# Side-chain substitutions in a minibinder against a MerR family regulator

The target was a bacterial DNA-binding transcriptional regulator of the MerR family, or possibly one domain of it.

Target sequence: MELTVGKLGAKYNLSRSTLLYYDKIGLLKPSFHIQGEYRHYTAADEQRLIKICHYRKAGIQLKEIKVLLDSPETSFTAILNKRFGELNDEIQKLYQQQRIIAGLLKNCGKLNESGVMTKELWTSLLETSGFTDKDMYEWHVAFERTAPDKHQLFLEYLQIPDDEIAVIRGWATGPVSSSNQ

Starting minibinder sequence: SRIIEIGPESAREIMQLLAAASLEEADRLAGEGLDELYRMRAASTDERERTMIEGSIIQIEVAHRKKRSQ

Modelled complex:
Amino acid sequence: MELTVGKLGAKYNLSRSTLLYYDKIGLLKPSFHIQGEYRHYTAADEQRLIKICHYRKAGIQLKEIKVLLDSPETSFTAILNKRFGELNDEIQKLYQQQRIIAGLLKNCGKLNESGVMTKELWTSLLETSGFTDKDMYEWHVAFERTAPDKHQLFLEYLQIPDDEIAVIRGWATGPVSSSNQ
Amino acid sequence: SRIIEIGPESAREIMQLLAAASLEEADRLAGEGLDELYRMRAASTDERERTMIEGSIIQIEVAHRKKRSQ
């Protein structure tokens, strides 16, 4: 079933000017002009738009989306890996900002209400409970042995860098001599 | 008993009670705290929350083992 530019835009919450721009740059061209020169989009054109919207939600630039759709065999992995790396960098920046705010909120219940947990807050909770460094080490070893995937996620949620996570998780598989770490 | 029914942060209160308790009280408090955390884990659909609950479960287990090894 064919849609005009107005109906297609309403269906996907896109302005008419956005769809006309997609036509201009060759990202999404209507399959046919009929009766008084209206643009008509087919079901195949609609499927292409669905993919465009999906890649847009991932933050991929329009030039790269066009390449993905037109030459997927040669472009797919490179473009997606690049965007994934950009997202990882941004996530690390956002984690650093959370650490700063958590430090500013450390002395009040607002941190607990936000649900944000940091390495510093968690360590403080354990120390307040009477945990020594040895007890904390044992806790990490027990966590890794019980639920290794959740131990990884827990350390990520505490905003611990990946290289340090690897060290901590490694405690469960080797001879124990890390009481000083 | 006054065991808190909210997330991982409430495990701290349970552990402080364990530190002050007699051995018999410590066994009961750890059991009650773990049972509550197990219920919270089973009811949770949020992976971050479930992960923090898992950390708290292990925290109580380590603290209880420490208390019993005195």

All structures and outcomes described here were predicted by computation, and none was checked by experiment.

## Helix 1 and the start of helix 3

The first candidate carried P8→N + R50→Q, and the modelled interface improved. On binder helix 3, R50 had stood near the target's K150, so neutral glutamine plausibly relieved a repulsion. On helix 1, N8 grazed target M117 and W122, where proline had made no lasting contact. The binder shifted, and its I58 left target T146. Either substitution could have been responsible, and both entered the parent sequence, the best design so far.

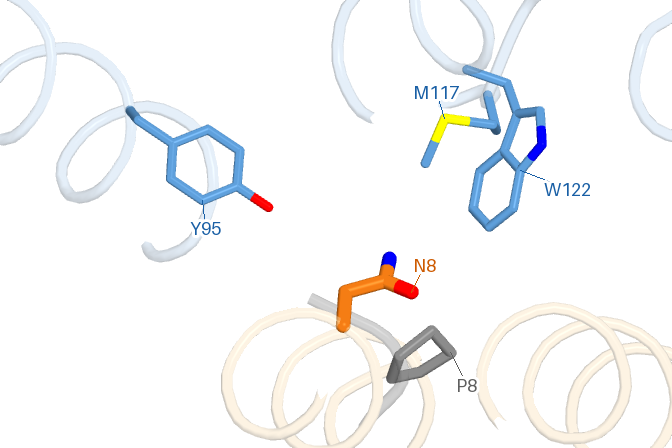
P8→N near target Y95, M117 and W122, with the old binder superimposed on the new pose; the old side chain is gray, the new one orange and target residues blue. These views use one predicted model apiece and draw its polar contacts as dashes; the discussion ignores those that don't recur across predictions.

R12→A + T51→V was predicted to be tolerated, with no clear gain, and was not kept. Valine, similar in shape to threonine, lay against the same target residues, K150, L153, F154 and Y157, suggesting that the hydroxyl was dispensable. In a shifted pose, binder A12 brushed target S129, and binder Q16 hydrogen-bonded to the backbone of target T128.

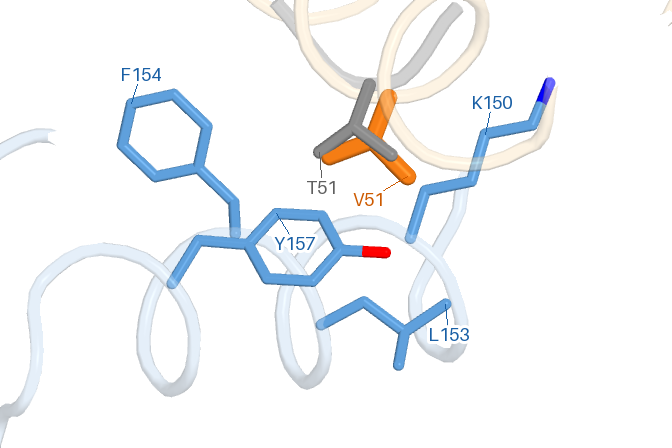
T51→V among target K150, L153, F154 and Y157.

With E5→K + E47→S, the modelled interface held about level despite a shift in pose, and the parent sequence stood. Position 5 made no persistent contact with either charge. Serine at 47 kept only a light touch on target L153, a reduction that apparently mattered little.

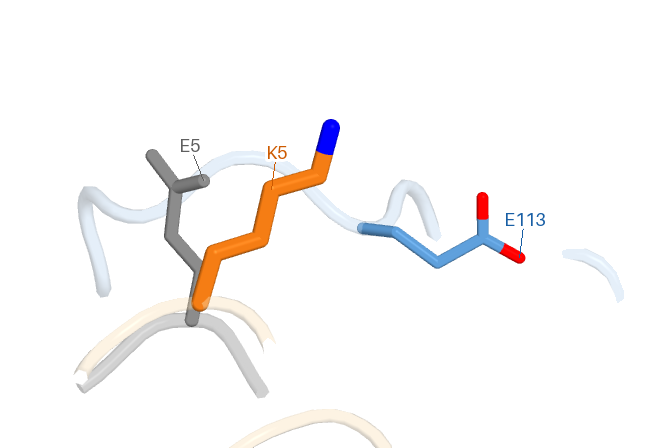
E5→K and target E113, with the old binder superimposed on the new pose.

## The middle of helix 3

R48→D + E54→R was predicted to be severely damaging and was discarded. Binder R48 had rested on target Y157, and E54 against target F143, A147 and K150. The candidate could not be placed reliably, so its contacts were unknown. Arginine at 54 may have repelled K150, although both substitutions reversed a charge.

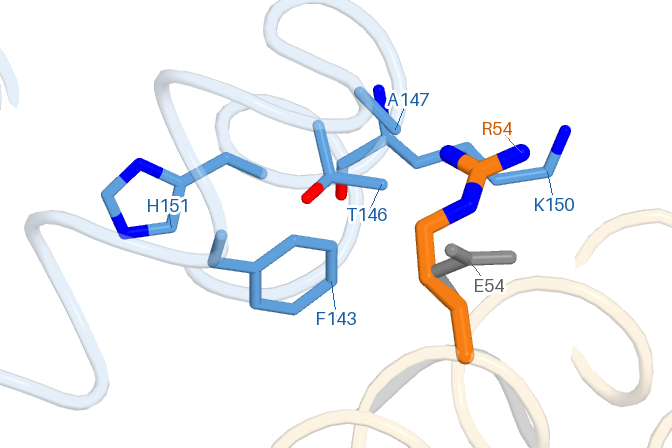
E54→R overlaid on the earlier pose, with target F143, T146, A147, K150 and H151.

Under M15→L + I58→A, the modelled interface deteriorated sharply, leaving no dependable pose, and the pair was dropped. Binder M15 had contacted target S129 and F131, while I58 had covered target W139, A142 and F143. Alanine probably covered this aromatic patch less well, but its effect could not be separated from that of the branched leucine at 15.

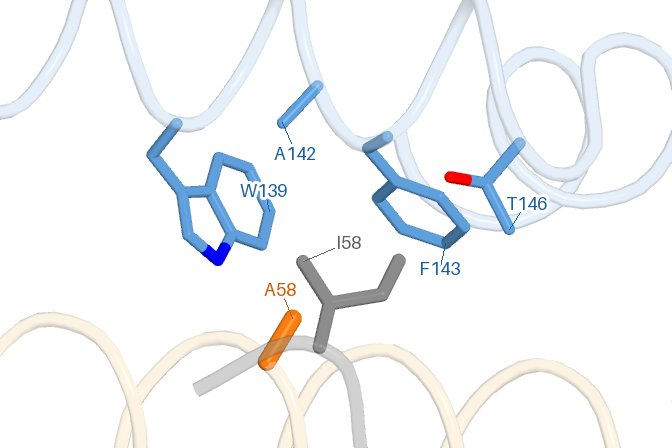
I58→A beside target W139, A142, F143 and T146.

## Outside the contact surface

The next candidate, I3→V + L29→I, was predicted to be strongly advantageous and became the parent sequence. Neither position 3 on helix 1 nor position 29 on helix 2 engaged the target steadily, before or after. Binder I58 regained target T146, but the contacts hardly explained so large a gain. Altered packing within the binder was one possibility.

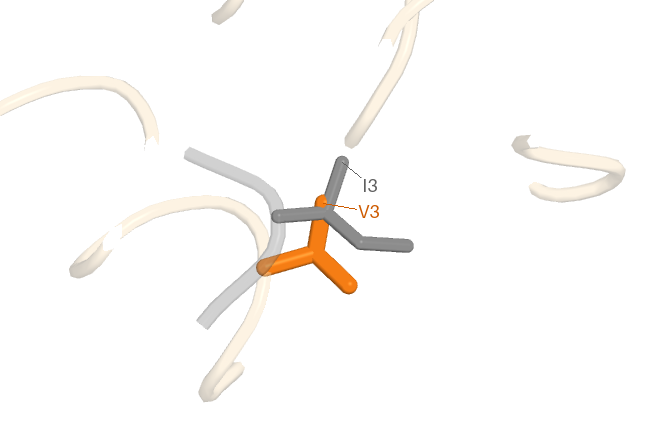
I3→V, with no target residue near enough to be shown.

## Around target F154 and Y157

M52→R + E54→W made the modelled interface deteriorate greatly and was rejected. Binder M52 had lain against target M117, F154 and Y157, while E54 touched target F143 and, in this parent sequence, formed a salt bridge with K150. No credible pose emerged. A charge in hydrophobic surroundings, a bulky ring replacing the salt bridge, or both could have been the cause.

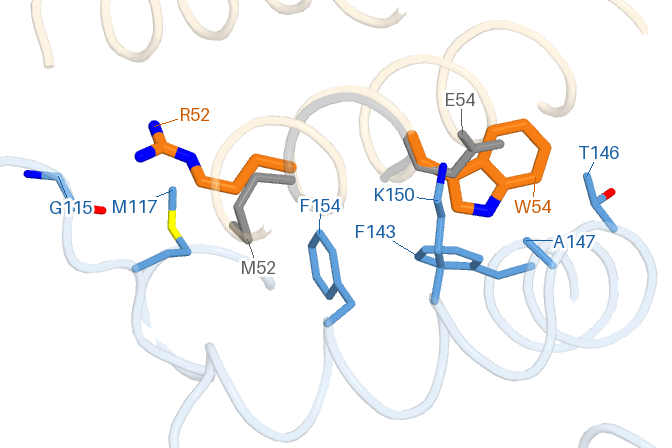
M52→R + E54→W overlaid on the earlier pose, with target G115, M117, F143, T146, A147, K150 and F154.

Q16→S + R48→M was predicted to be damaging and was set aside. Neither residue at binder position 16 had a stable target partner, and methionine at 48 met target Y157 as arginine had. The contacts therefore left the decline unexplained.

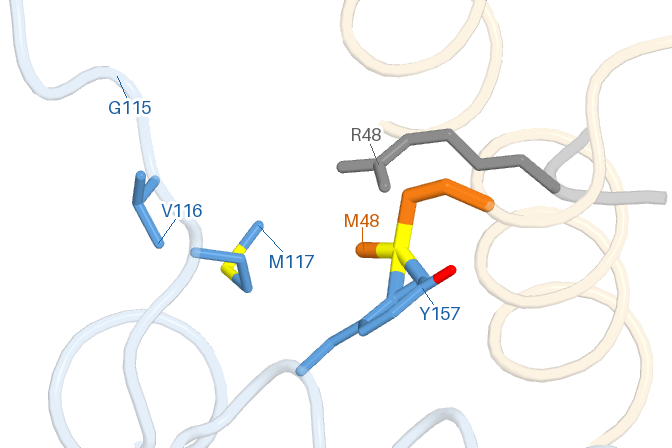
R48→M near target G115, V116, M117 and Y157.

With M15→H + T51→D, the modelled interface deteriorated steeply, and the parent sequence was retained. No trustworthy pose remained. Binder T51 had nestled among target K150, L153, F154 and Y157, a site that had also accepted valine. Burying a carboxylate there was probably costly despite the nearby lysine. Histidine may also have suited target F131 less well than the flexible, nonpolar M15.

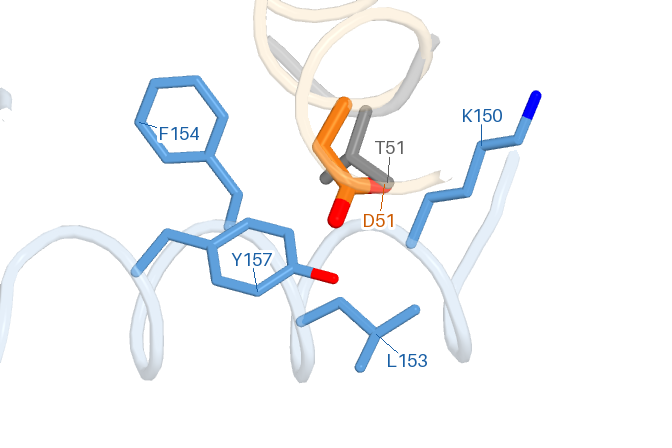
T51→D overlaid on the earlier pose, with target K150, L153, F154 and Y157.

## Around target L125 and W139

R12→W + R48→I was predicted to be damaging and went no further. Unlike arginine, binder W12 lay along target L125, T128 and S129, and I48 reached target L153 as well as Y157. However, binder T51 lost target Y157, and binder V62 lost target E138. The added hydrophobic contacts may have come at the expense of how helix 3 was seated.

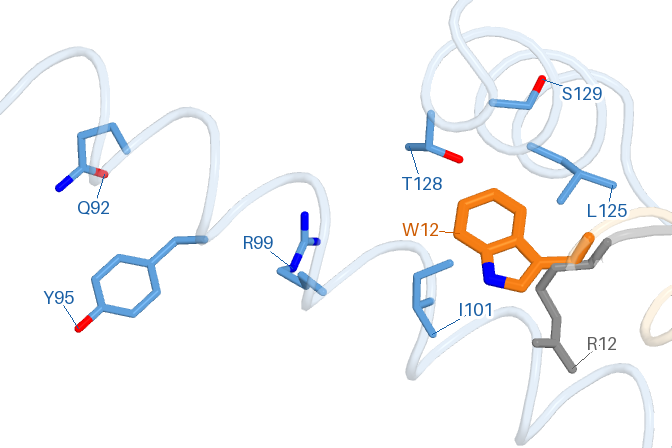
R12→W with target residues including Y95, L125, T128 and S129.

For R12→L + G55→A, the modelled interface deteriorated, and neither substitution was adopted. Binder L12 picked up target Y95 and L125. A55 preserved glycine's backbone hydrogen bond to target W139 and added contact with F143 and F154. Among other rearrangements, binder Q59 met W139 but gave up target F131 and a hydrogen bond to target S129. The extra methyl group may have crowded helix 3, though this pair did not isolate it.

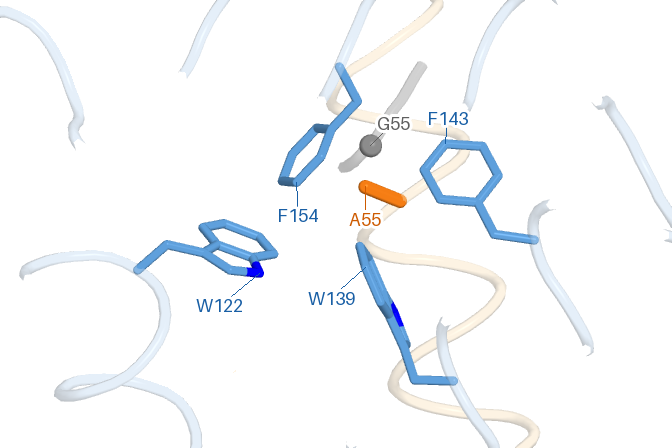
G55→A among target W122, W139, F143 and F154.

N8→W + A21→G was predicted to be advantageous, and both were carried forward. Asparagine had only skimmed target M117 and W122. In a shifted pose, tryptophan spread across target L125, T128 and S129, hydrogen-bonding to T128 and the backbone of L125. Binder I4 also gained target L125, and binder R12 gained target S129. Loop position 21 remained out of contact, so the indole, with its broad nonpolar face and hydrogen-bond donor, was the likelier contributor, although it was not tested alone.

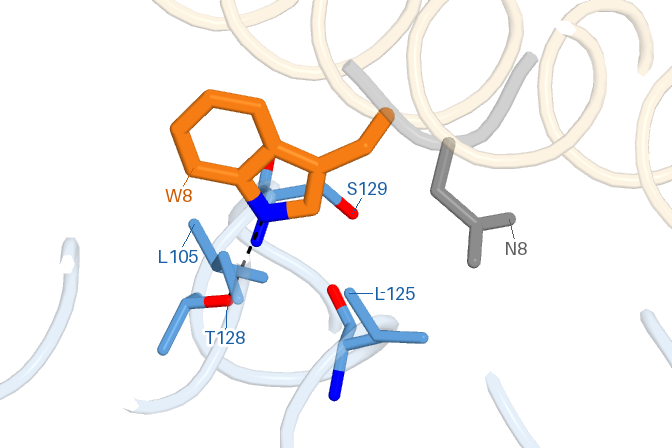
N8→W near target L105, L125, T128 and S129, with the old binder superimposed on the new pose.

## Toward the ends of the binder

G31→A + R65→K left the modelled interface about as good as before and was not retained. Neither site, on helix 2 and late in helix 3 respectively, held a target contact in either form. Binder R48 gained a hydrogen bond to the backbone of target G115, without evident benefit.

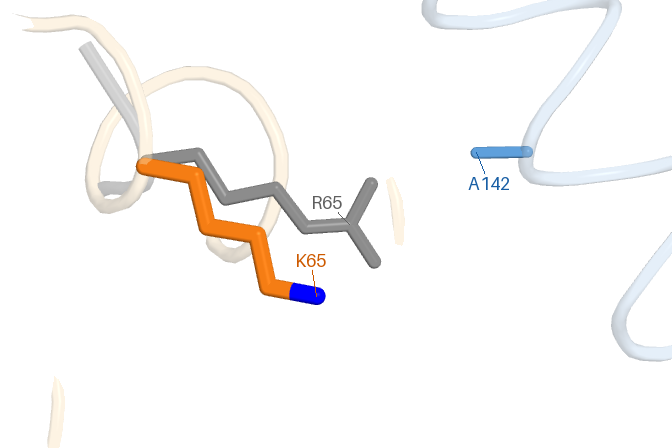
R65→K and target A142.

S1→L + W8→L was predicted to be highly damaging, so the parent sequence stayed. Binder S1 had hydrogen-bonded to target N112 and, backbone to backbone, to G109; leucine did neither. L8 touched target L125 and L126 and made a backbone hydrogen bond to S129, but lacked tryptophan's bonds to L125 and T128. Binder I4 also lost L125, and binder Q59 its bond to S129. Hydrophobicity alone seemed insufficient at one or both sites.

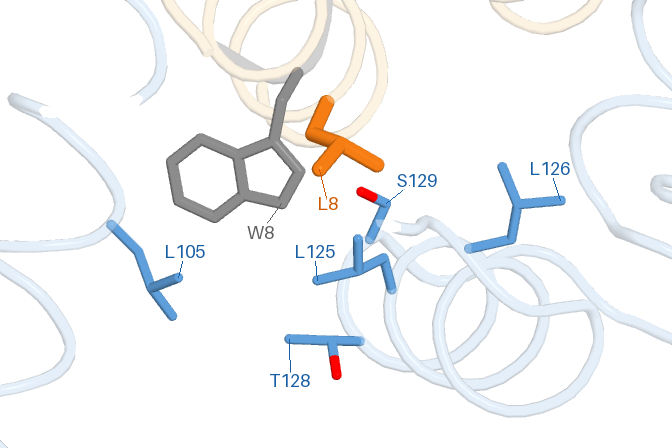
W8→L with target L105, L125, L126, T128 and S129.

## Along the face of helix 3

With R48→L + E54→K, the modelled interface deteriorated drastically, and the candidate was discarded. Binder R48 had leaned on target Y157, and E54 on target F143, A147 and K150; the new arrangement was too uncertain to interpret. Repulsion from K150 was again plausible. Since tryptophan had fared similarly, losing glutamate's fit and charge was the broader explanation, though position 54 was never changed alone.

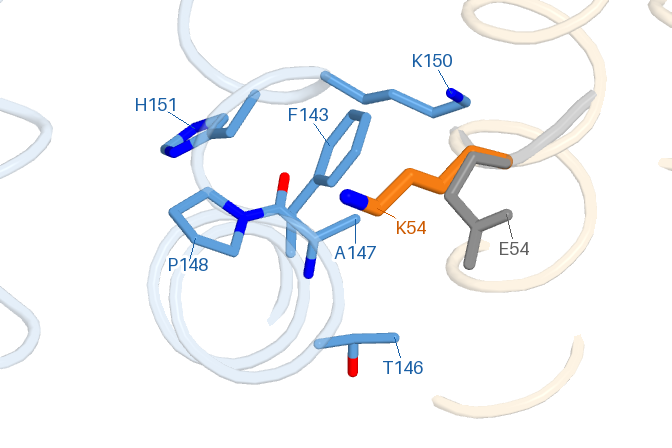
E54→K overlaid on the earlier pose, with target residues including F143, A147 and K150.

I58→A + Q59→E was predicted to be damaging and was not taken up. Binder A58 still met target W139 and F143 but no longer reached A142. E59 stayed against target L126 and F131 but lost the hydrogen bond to S129, and binder I4 parted from target L125. Reduced hydrophobic cover fitted both candidates containing A58, and a charge beside nonpolar residues may have added to the cost.

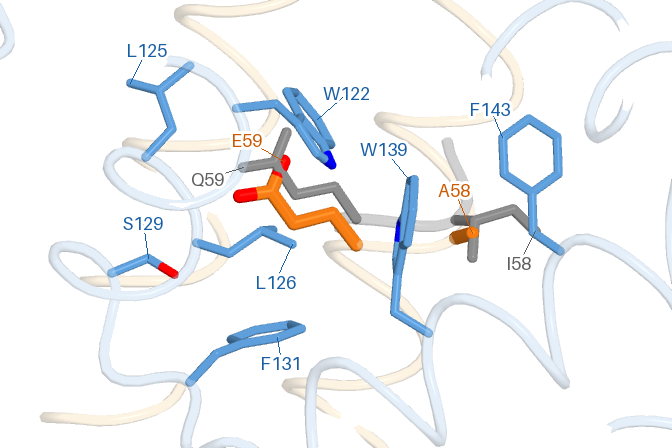
I58→A + Q59→E with target residues including L126, S129, F131, W139 and F143.

E47→L + K66→R was predicted to be tolerated, without displacing the parent sequence. Leucine contacted target L153 as glutamate had, and arginine preserved lysine's salt bridge with target D135, suggesting that either positive side chain would serve. Binder M52 lost target Y157 with little apparent consequence.

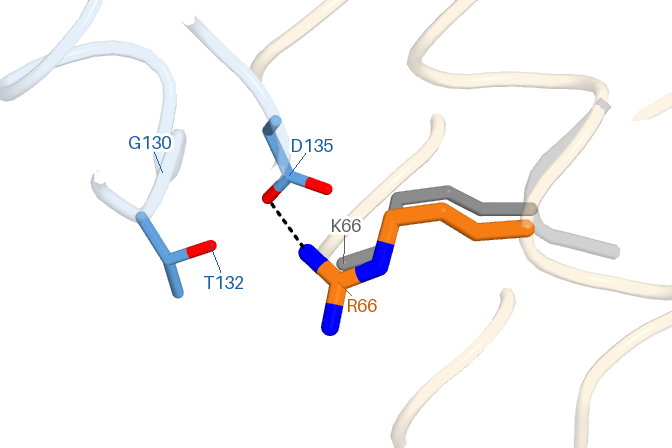
K66→R near target G130, T132 and D135.

## The interface as a whole

The best design combined I3→V + P8→W + A21→G + L29→I + R50→Q, and its modelled interface was greatly improved over the start and predicted with confidence.

Final sequence: SRVIEIGWESAREIMQLLAAGSLEEADRIAGEGLDELYRMRAASTDEREQTMIEGSIIQIEVAHRKKRSQ

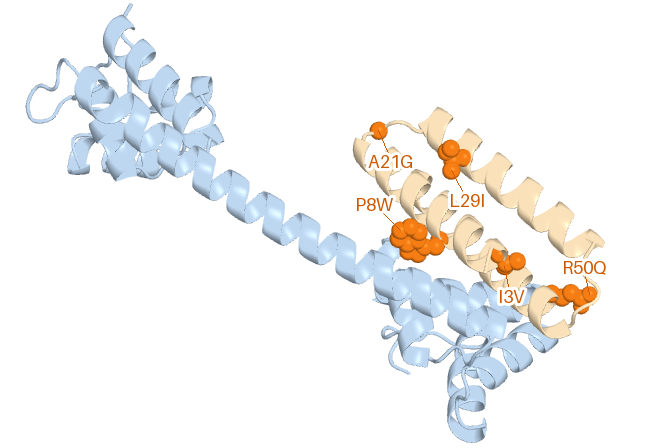
The final complex, with the target pale blue, the binder pale orange and side chains that differ from the start as orange spheres.

The predictions favored a binder whose helix 3 fitted closely against the target's aromatic residues. This meant a small uncharged threonine or valine at 51 and methionine at 52 against target F154 and Y157, glycine at 55, and the branched hydrophobic I58 and V62 over target W139. Polar partners bordered this surface: glutamate at 54 and neutral glutamine at 50 near target K150, glutamine at 59 bonded to target S129, and lysine or arginine at 66 opposite target D135. Near the binder's N terminus, the models preferred S1, W8 against target L125 and T128, and M15 against target F131. Position 47 was permissive, whereas every candidate replacing R48 fared worse.

The predictions argued against new charges at 51, 52 or 59, a positive or bulky residue at 54, shortening I58, and adding hydrophobic contacts that displaced existing ones. Because the substitutions came in pairs, each single-position preference remained an inference.